Q: The target is a DUF3885 domain-containing protein from Bacillus. Its sequence is: MSDQITSFLKSHFPNLVLTPPLFYGWHFGLRFEVADWSLGEESVVLEKAGDRALKIVRYAFDPEDDILFVTDVYTQHEHELMKQKLLVYQKYVRRQVRNRLRHELLTFVRSELDEPLTLERFTLTCQLQDIRLRPLLHAICQEDFYGPNQIMNGKLGYEIYLINLSKQMIFHLYDDRGCDLIAATSL

The starting design is a 91-residue minibinder: MKIEEVVKLVLKMFFKEFVERAEKIIEKMKEEFGIEGELGLSVEPRDPEANLEFFKELVEKRGKEVYSPEEIEYILREIEKELERVRRRKR

Co-folded model of the target and the binder:
Amino acid sequence: MSDQITSFLKSHFPNLVLTPPLFYGWHFGLRFEVADWSLGEESVVLEKAGDRALKIVRYAFDPEDDILFVTDVYTQHEHELMKQKLLVYQKYVRRQVRNRLRHELLTFVRSELDEPLTLERFTLTCQLQDIRLRPLLHAICQEDFYGPNQIMNGKLGYEIYLINLSKQMIFHLYDDRGCDLIAATSL
Amino acid sequence: MKIEEVVKLVLKMFFKEFVERAEKIIEKMKEEFGIEGELGLSVEPRDPEANLEFFKELVEKRGKEVYSPEEIEYILREIEKELERVRRRKR
């Protein structure tokens, strides 16, 4: 369960804390800026940002690659997410693989607040081709702008990571501004 | 030489295949789609002490694969200087 992601990170990304920004938190990384606000209209900028992120993922990853589709949700209390529906797997992953979804509760302390925060981590083992990438990436780019939240039925903060087990890489589209792609090192 | 330059050389020499792949991705994205990208090779993440220890261990265990003894001595000295600086700030 949680051992799969923990074992993978320990083996291939030792000492990585899986939190944004990945580009500055690891030895090797790529950062792409995908939004271009000189294009004018907000809807055009966001549509192009999603399309650019899609091109990056499709070039870097193969459809048959094994993926851990991770959604981290930040909560103040352990039960907050029980009253909201996590929509991302229902909307953006093929039905046949959804029963592999795992859930775990994590706690960490931020030095500035000196309070524990709860992190609810959802992990789904699938292949890249099981993910509806285009609508997923567009939903992430639009999260701060228009429309109902397509990731959750609610306002909780989240991060989505596509961990590529086949190529030992991690992709993170943090919002419409850009994305990070990091790769494993080993001794 | 600055520690960042030392680290970049170490990463490029030991992980050449990954660096070359990353550069190809950047080139492809720019040429085909006009997407600008940046390659990062870093010692300044959230835990600089842990990262410097990783680089030190890499050079100690595998340095002879790519560097002369004189180069290894220089690289390790630069890493140790930065480790001492980072550890002093934590006190």
């Amino acid at each position: 369960m949680s051992d799969q992601i923990t074992s993978f990170l320990k083996s291939h990304f030792p000492n990585l804390v899986l939190t944004p920004p990945l580009f500055y938190g690891w030895h090797f990384g790529l950062r792409f800026e995908v939004a271009d606000w000189s294009l004018g209209e907000e809807s055009v900028v966001l549509e192009k940002a999603g399309d650019r992120a899609l091109k990056i993922v499709r070039y870097a990853f193969d459809p048959e690659d094994d993926i851990l589709f991770v959604t981290d949700v930040y909560t103040q209390h352990e039960h907050e997410l029980m009253k909201q529906k996590l929509l991302v797997y229902q909307k953006y992953v093929r039905r046949q693989v959804r029963n592999r979804l795992r859930h775990e509760l994590l706690t960490f302390v931020r030095s500035e607040l000196d309070e524990p925060l709860t992190l609810e981590r959802f992990t789904l083992t699938c292949q890249l081709q099981d993910i509806r990438l285009r609508p997923l990436l567009h939903a992430i780019c639009q999260e701060d702008f228009y429309g109902p939240n397509q990731i959750m039925n609610g306002k909780l903060g989240y991060e989505i990571y596509l961990i590529n087990l086949s190529k030992q890489m991690i992709f993170h589209l943090y919002d419409d501004r850009g994305c990070d792609l990091i790769a494993a090192t080993s001794l | 030489m600055k520690i960042e330059e030392v680290v970049k050389l170490v990463l490029k020499m030991f992980f050449k295949e990954f660096v070359e792949r990353a550069e190809k991705i950047i080139e492809k994205m720019k040429e085909e789609f006009g997407i600008e990208g940046e390659l990062g090779l870093s010692v300044e993440p959230r835990d600089p002490e842990a990262n410097l220890e990783f680089f030190k261990e890499l050079v100690e265990k595998r340095g002879k694969e790519v560097y002369s003894p004189e180069e290894i001595e220089y690289i390790l000295r630069e890493i140790e200087k930065e480790l001492e600086r980072v550890r002093r700030r934590k006190r």

What does the site look like?

A: It centres on a target strand running from Phe28 to Glu33, with a nearby loop and helices. The binder pairs its own strand with that one and lays helices alongside. All structures and binding outcomes here come from computation, not experiment. Mutations are in the binder, and a mutant replaces the working design only if it improves on it.

Q: What happens with L41T, F54N and L58A?

A: The mutant is predicted to be damaging. Binder Leu41 originally meets target Phe28, while binder Phe54 and Leu58, on helix 3, share target Leu187. Losing these hydrophobic side chains may loosen the fit, but the mutant cannot be placed reliably.

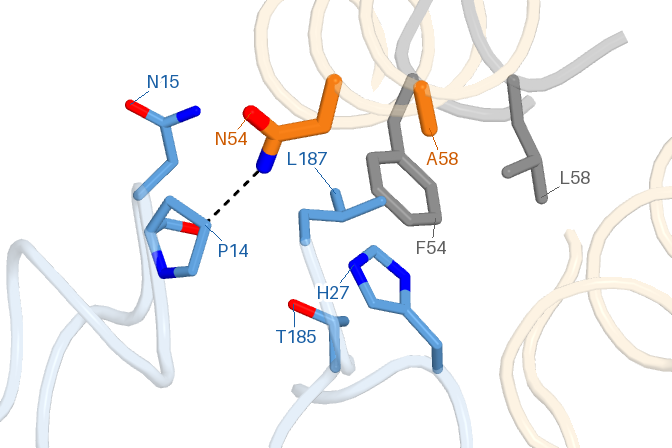
F54N and L58A near target His27 and Leu187, with old side chains gray, new ones orange and target residues blue. These views use one predicted model apiece and draw its polar contacts as dashes; a bond that most other predictions lack is treated as absent in the text.

Q: And I26K?

A: It is predicted to be tolerated, with no gain, so it is not kept. On helix 2, isoleucine touches target Leu30 and Phe32. Lysine retains the Leu30 contact, probably through its hydrocarbon stem.

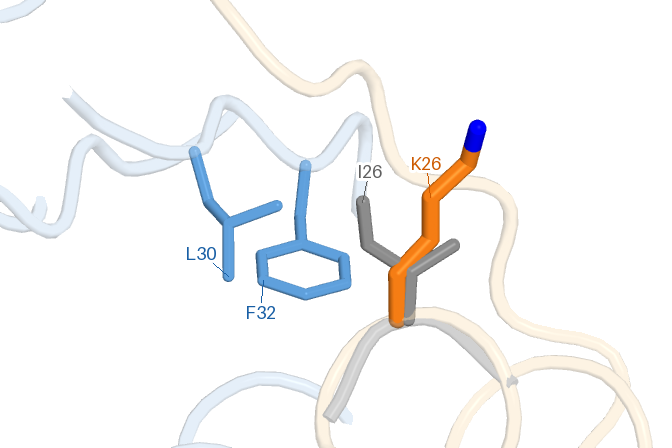
I26K beside target Leu30 and Phe32.

Q: What about M29L, I35E and E44I?

A: Together they are predicted to be severely damaging. Binder Met29 and Ile35 both cover target Phe32 and Ile56, while binder Glu44 grazes target Tyr24. A charge beside that hydrophobic patch may be costly, though no dependable structure emerges to show it.

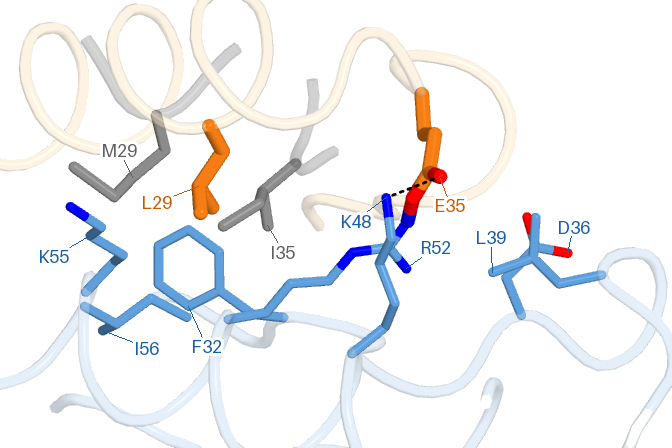
M29L and I35E near target Phe32, Arg52 and Ile56.

Q: How do M13A, R21M and F55Y fare?

A: This mutant is predicted to be advantageous and becomes the working design. Binder Met21 rests against target Ala60 and Met169, where arginine hardly engages. Binder Tyr55 keeps phenylalanine's contact with target His27 and adds a hydrogen bond. Either could help, while position 13 makes no lasting contact before or after.

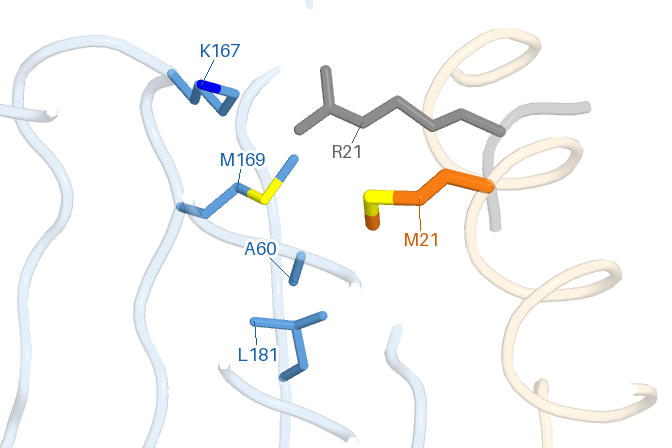
R21M near target Ala60 and Met169.

Q: What of M29Y, S42F and N51K?

A: They are predicted to be highly damaging, with no trustworthy placement of the binder. Binder Met29 fits between target Phe32 and the helix carrying Ile56, binder Ser42 hydrogen-bonds to the backbone of target Tyr24 and His27, and binder Asn51 touches that histidine. Bulky rings may not fit these close quarters.

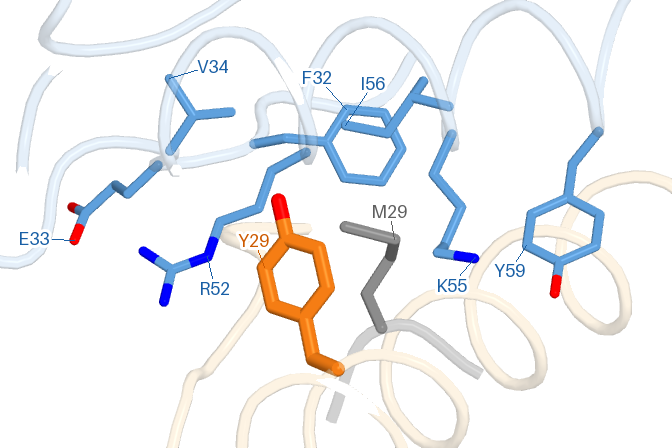
M29Y among target Phe32, Ile56 and Tyr59.

Q: Does F15L matter?

A: Hardly: it is predicted to be tolerated, and is not carried forward. Leucine in this loop keeps target Phe28 and Thr185 but gives up His27 and Ala184, suggesting that a smaller hydrophobic group suffices.

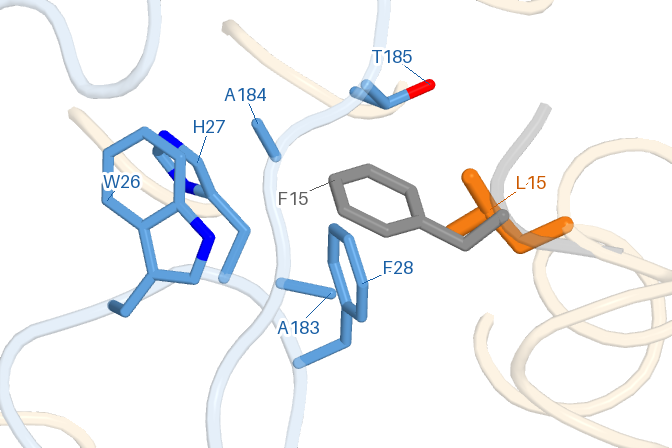
F15L beside target Phe28 and Thr185.

Q: And A22L?

A: This mutation is predicted to be strongly advantageous and joins the working design. From helix 2, alanine reaches only target Leu30, whereas leucine spans Phe28, Gly29 and Leu30. Glycine has no side chain, so leucine probably fills an empty space over the target strand.

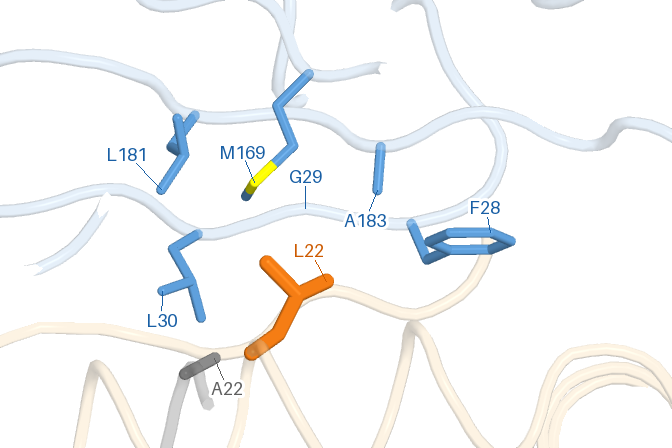
A22L over target Phe28, Gly29 and Leu30.

Q: What does R46Y do?

A: It is predicted to be severely damaging. The binder's loop arginine hydrogen-bonds to the backbone of target Thr19, Pro20 and Pro21. Tyrosine keeps only the contact with target Gly25, presumably because a hydroxyl cannot serve several carbonyls as arginine can.

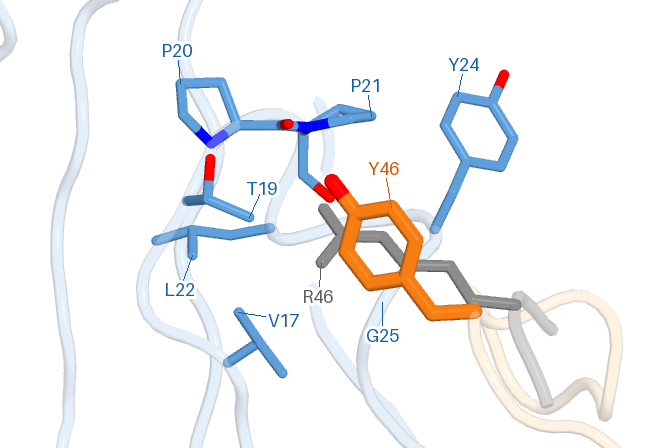
R46Y near target Thr19, Pro20, Pro21 and Gly25.

Q: How about L41R, F54T and Y55S?

A: The combination is predicted to be very damaging. Binder Thr54 gains a hydrogen bond to target His27, but Ser55 loses tyrosine's hold on that residue, and binder Ser42 loses its backbone bond there. Binder Arg41 only brushes target Phe28. Removing both rings around the histidine is a plausible cause.

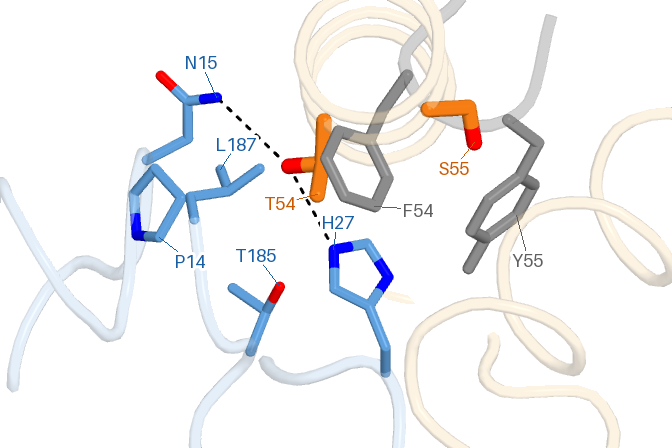
F54T and Y55S near target His27 and Thr185.

Q: And F33Y, P45F and R62Y?

A: They are predicted to be highly damaging. The tyrosines preserve contacts with target Lys55 and Leu187, and binder Phe45 gains target Trp26 and His27. Binder Phe18 and Val43 lose some contacts, but nothing clearly explains so large a decline.

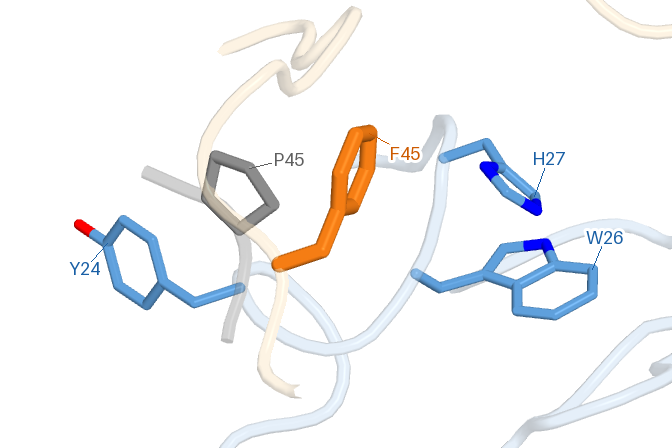
P45F beside target Tyr24, Trp26 and His27.

Q: What comes of F18S, I26R and V43S?

A: The set is predicted to be advantageous, and all three enter the working design. Binder Ser18 covers less than phenylalanine but keeps target Phe28 and hydrogen-bonds to the backbone of target Ala184. Binder Arg26 retains target Leu30, while Ser43 largely lets go of target Phe23 and Tyr24. Binder Leu22 and Ile25 now reach target Leu181, so helix 2 may settle closer, though no single mutation can be credited.

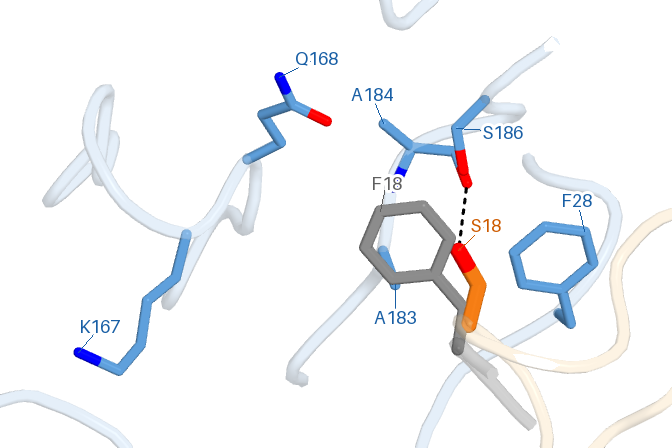
F18S near target Phe28 and Ala184.

Q: What about I35Y?

A: Tyrosine is predicted to be tolerated, leaving the working design unchanged. It keeps this loop against target Arg52 and Lys55 and loses Phe32 at no evident cost.

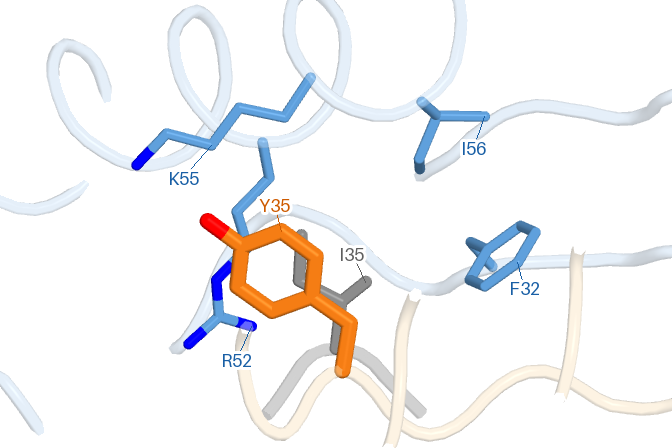
I35Y near target Phe32, Arg52 and Lys55.

Q: And K24I, E36F and E44L?

A: This mutant is predicted to be severely damaging. Binder positions 24 and 36 stay peripheral, so their new hydrophobic groups probably gain little burial. Binder Leu44 loses glutamate's contact with target Tyr24, and binder Arg46 loses its backbone bond to the same residue.

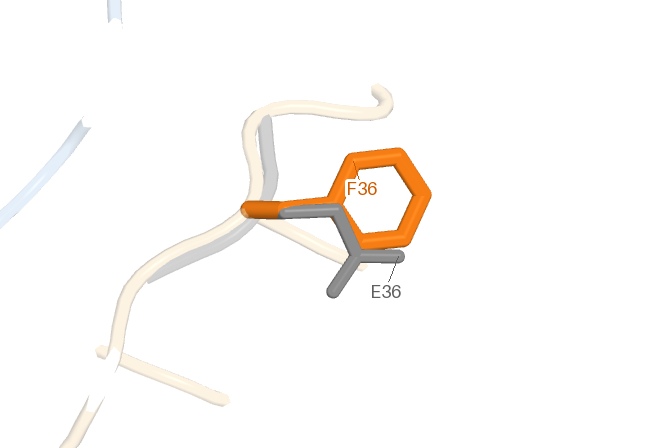
E36F, with no target residue close enough to draw.

Q: How does F14D fare?

A: It is predicted to be very damaging. Phenylalanine on helix 1 has no persistent target contact, and aspartate even adds a backbone hydrogen bond with target Ser186. However, binder Glu44 and Arg46 lose hold of target Tyr24. The effect may be indirect, with the ring supporting the binder's own fold.

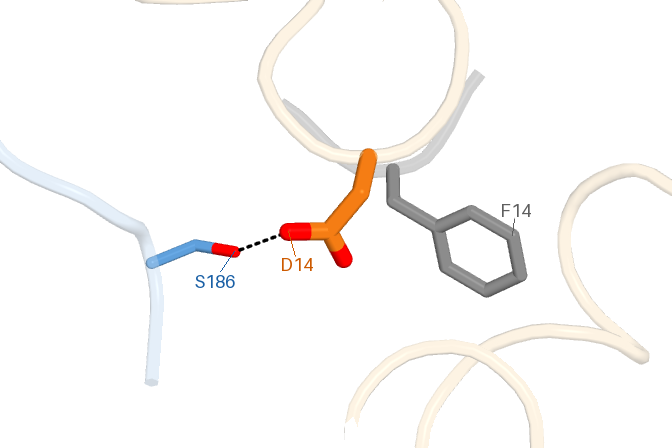
F14D beside target Ser186.

Q: What about S18T, F33E and Y55S?

A: These are predicted to be highly damaging. Binder Glu33 forms salt bridges with target Lys48, Arg52 and Lys55, where phenylalanine meets only Lys55. Yet binder Thr18 lacks the bond to target Ala184, and binder Ser55 leaves target His27. The new charge pairs apparently cannot compensate.

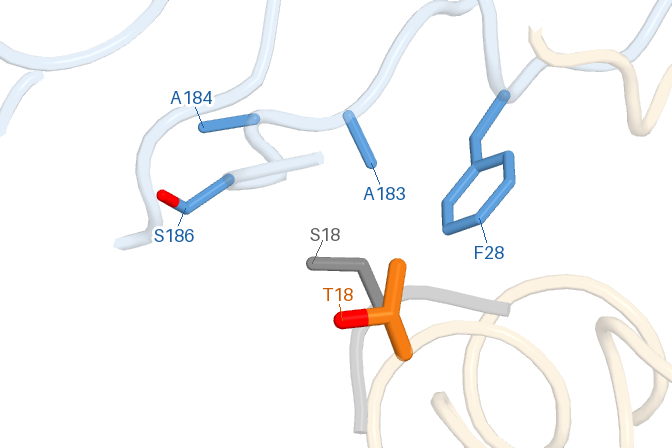
S18T near target Phe28 and Ala184.

Q: And S18N, R26K and E44G?

A: The mutant is predicted to be damaging. Binder Asn18 and Lys26 preserve their predecessors' contacts, while Gly44 trades target Tyr24 for a backbone bond with target Trp26. Helix 2 loses some contact with target Leu181 and Ala60, suggesting a looser fit.

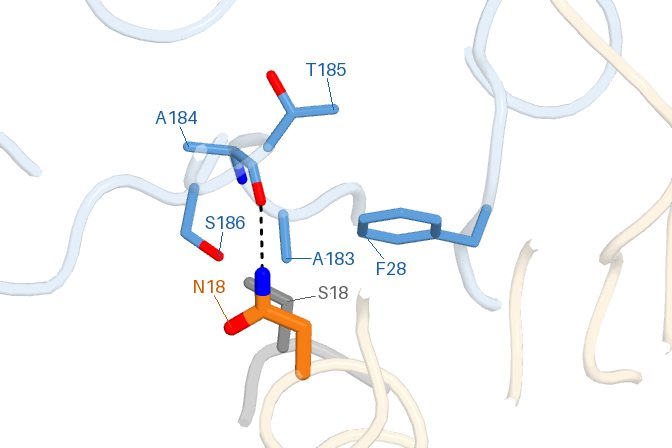
S18N beside target Phe28 and Ala184.

Q: What do L11Q, K24Y and I35Q do?

A: Jointly they are predicted to be severely damaging. Binder Gln11 swaps side-chain packing at target His27 for a bond to its backbone, while binder Ser42 loses its own bond there. Binder Gln35 keeps target Arg52 but not Phe32 or Lys55, and position 24 stays marginal. Polar amides may substitute poorly for these hydrophobic groups.

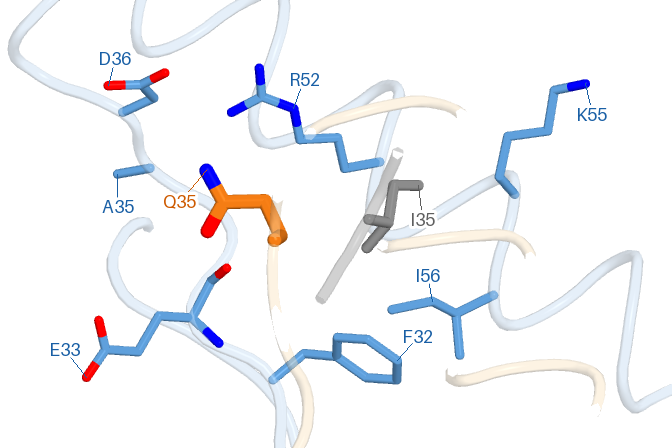
I35Q near target Phe32, Arg52 and Lys55.

Q: And G37N?

A: It is predicted to be damaging. Asparagine on the binder strand leans against target Phe32, which glycine only skims, and binder Ile35 shifts from target Lys55 to Ile56. The contacts leave the decline unexplained, though the backbone may prefer glycine's flexibility.

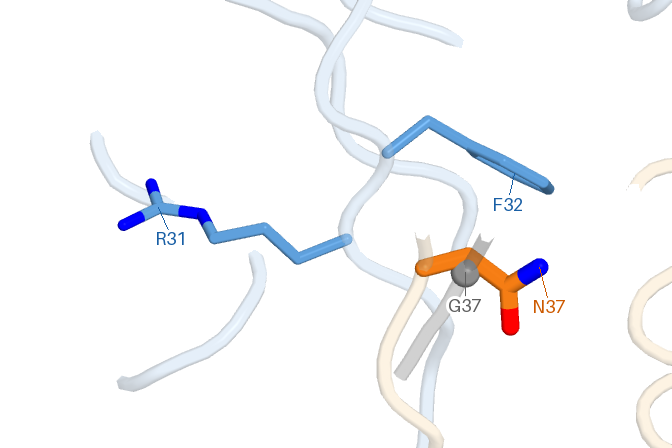
G37N beside target Arg31 and Phe32.

Q: Which design is best overall?

A: The working design carrying M13A, F18S, R21M, A22L, I26R, V43S and F55Y. It is predicted to be far better than the start, with a confidently modelled interface: MKIEEVVKLVLKAFFKESVEMLEKIREKMKEEFGIEGELGLSSEPRDPEANLEFYKELVEKRGKEVYSPEEIEYILREIEKELERVRRRKR

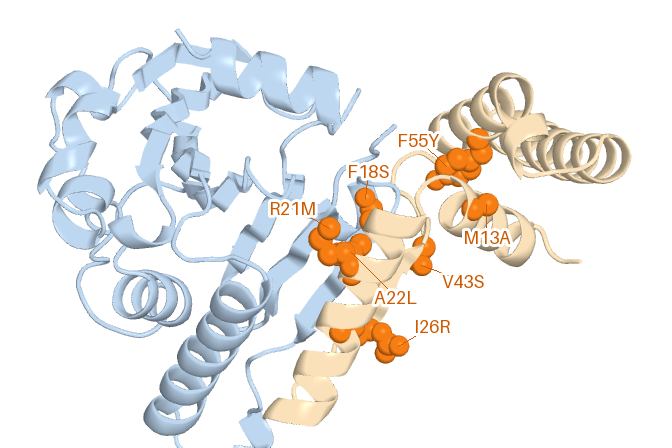
The final complex, with the target pale blue, the binder pale orange and side chains that differ from the start as orange spheres.

Q: What does this target want from a binder?

A: The predictions favor a strand whose backbone pairs with target His27, Gly29 and Arg31, beside a hydrophobic helix face covering target Phe28, Leu30, Phe32 and Leu181. Binder Leu22 is the clearest gain there, flanked by Met21, Ile25 and Met29. They also favor binder Arg46 against the backbone around target Pro20 and, on evidence from combined mutations, a small polar Ser18 and aromatic residues at 54 and 55 against target His27.

Binder position 15 accepts leucine, 26 a long basic side chain, and 35 tyrosine. The predictions disfavor aspartate for binder Phe14, asparagine for Gly37, and combinations that replace hydrophobic interface residues with polar ones at positions 11, 35, 54 or 55, even when new hydrogen bonds or salt bridges appear.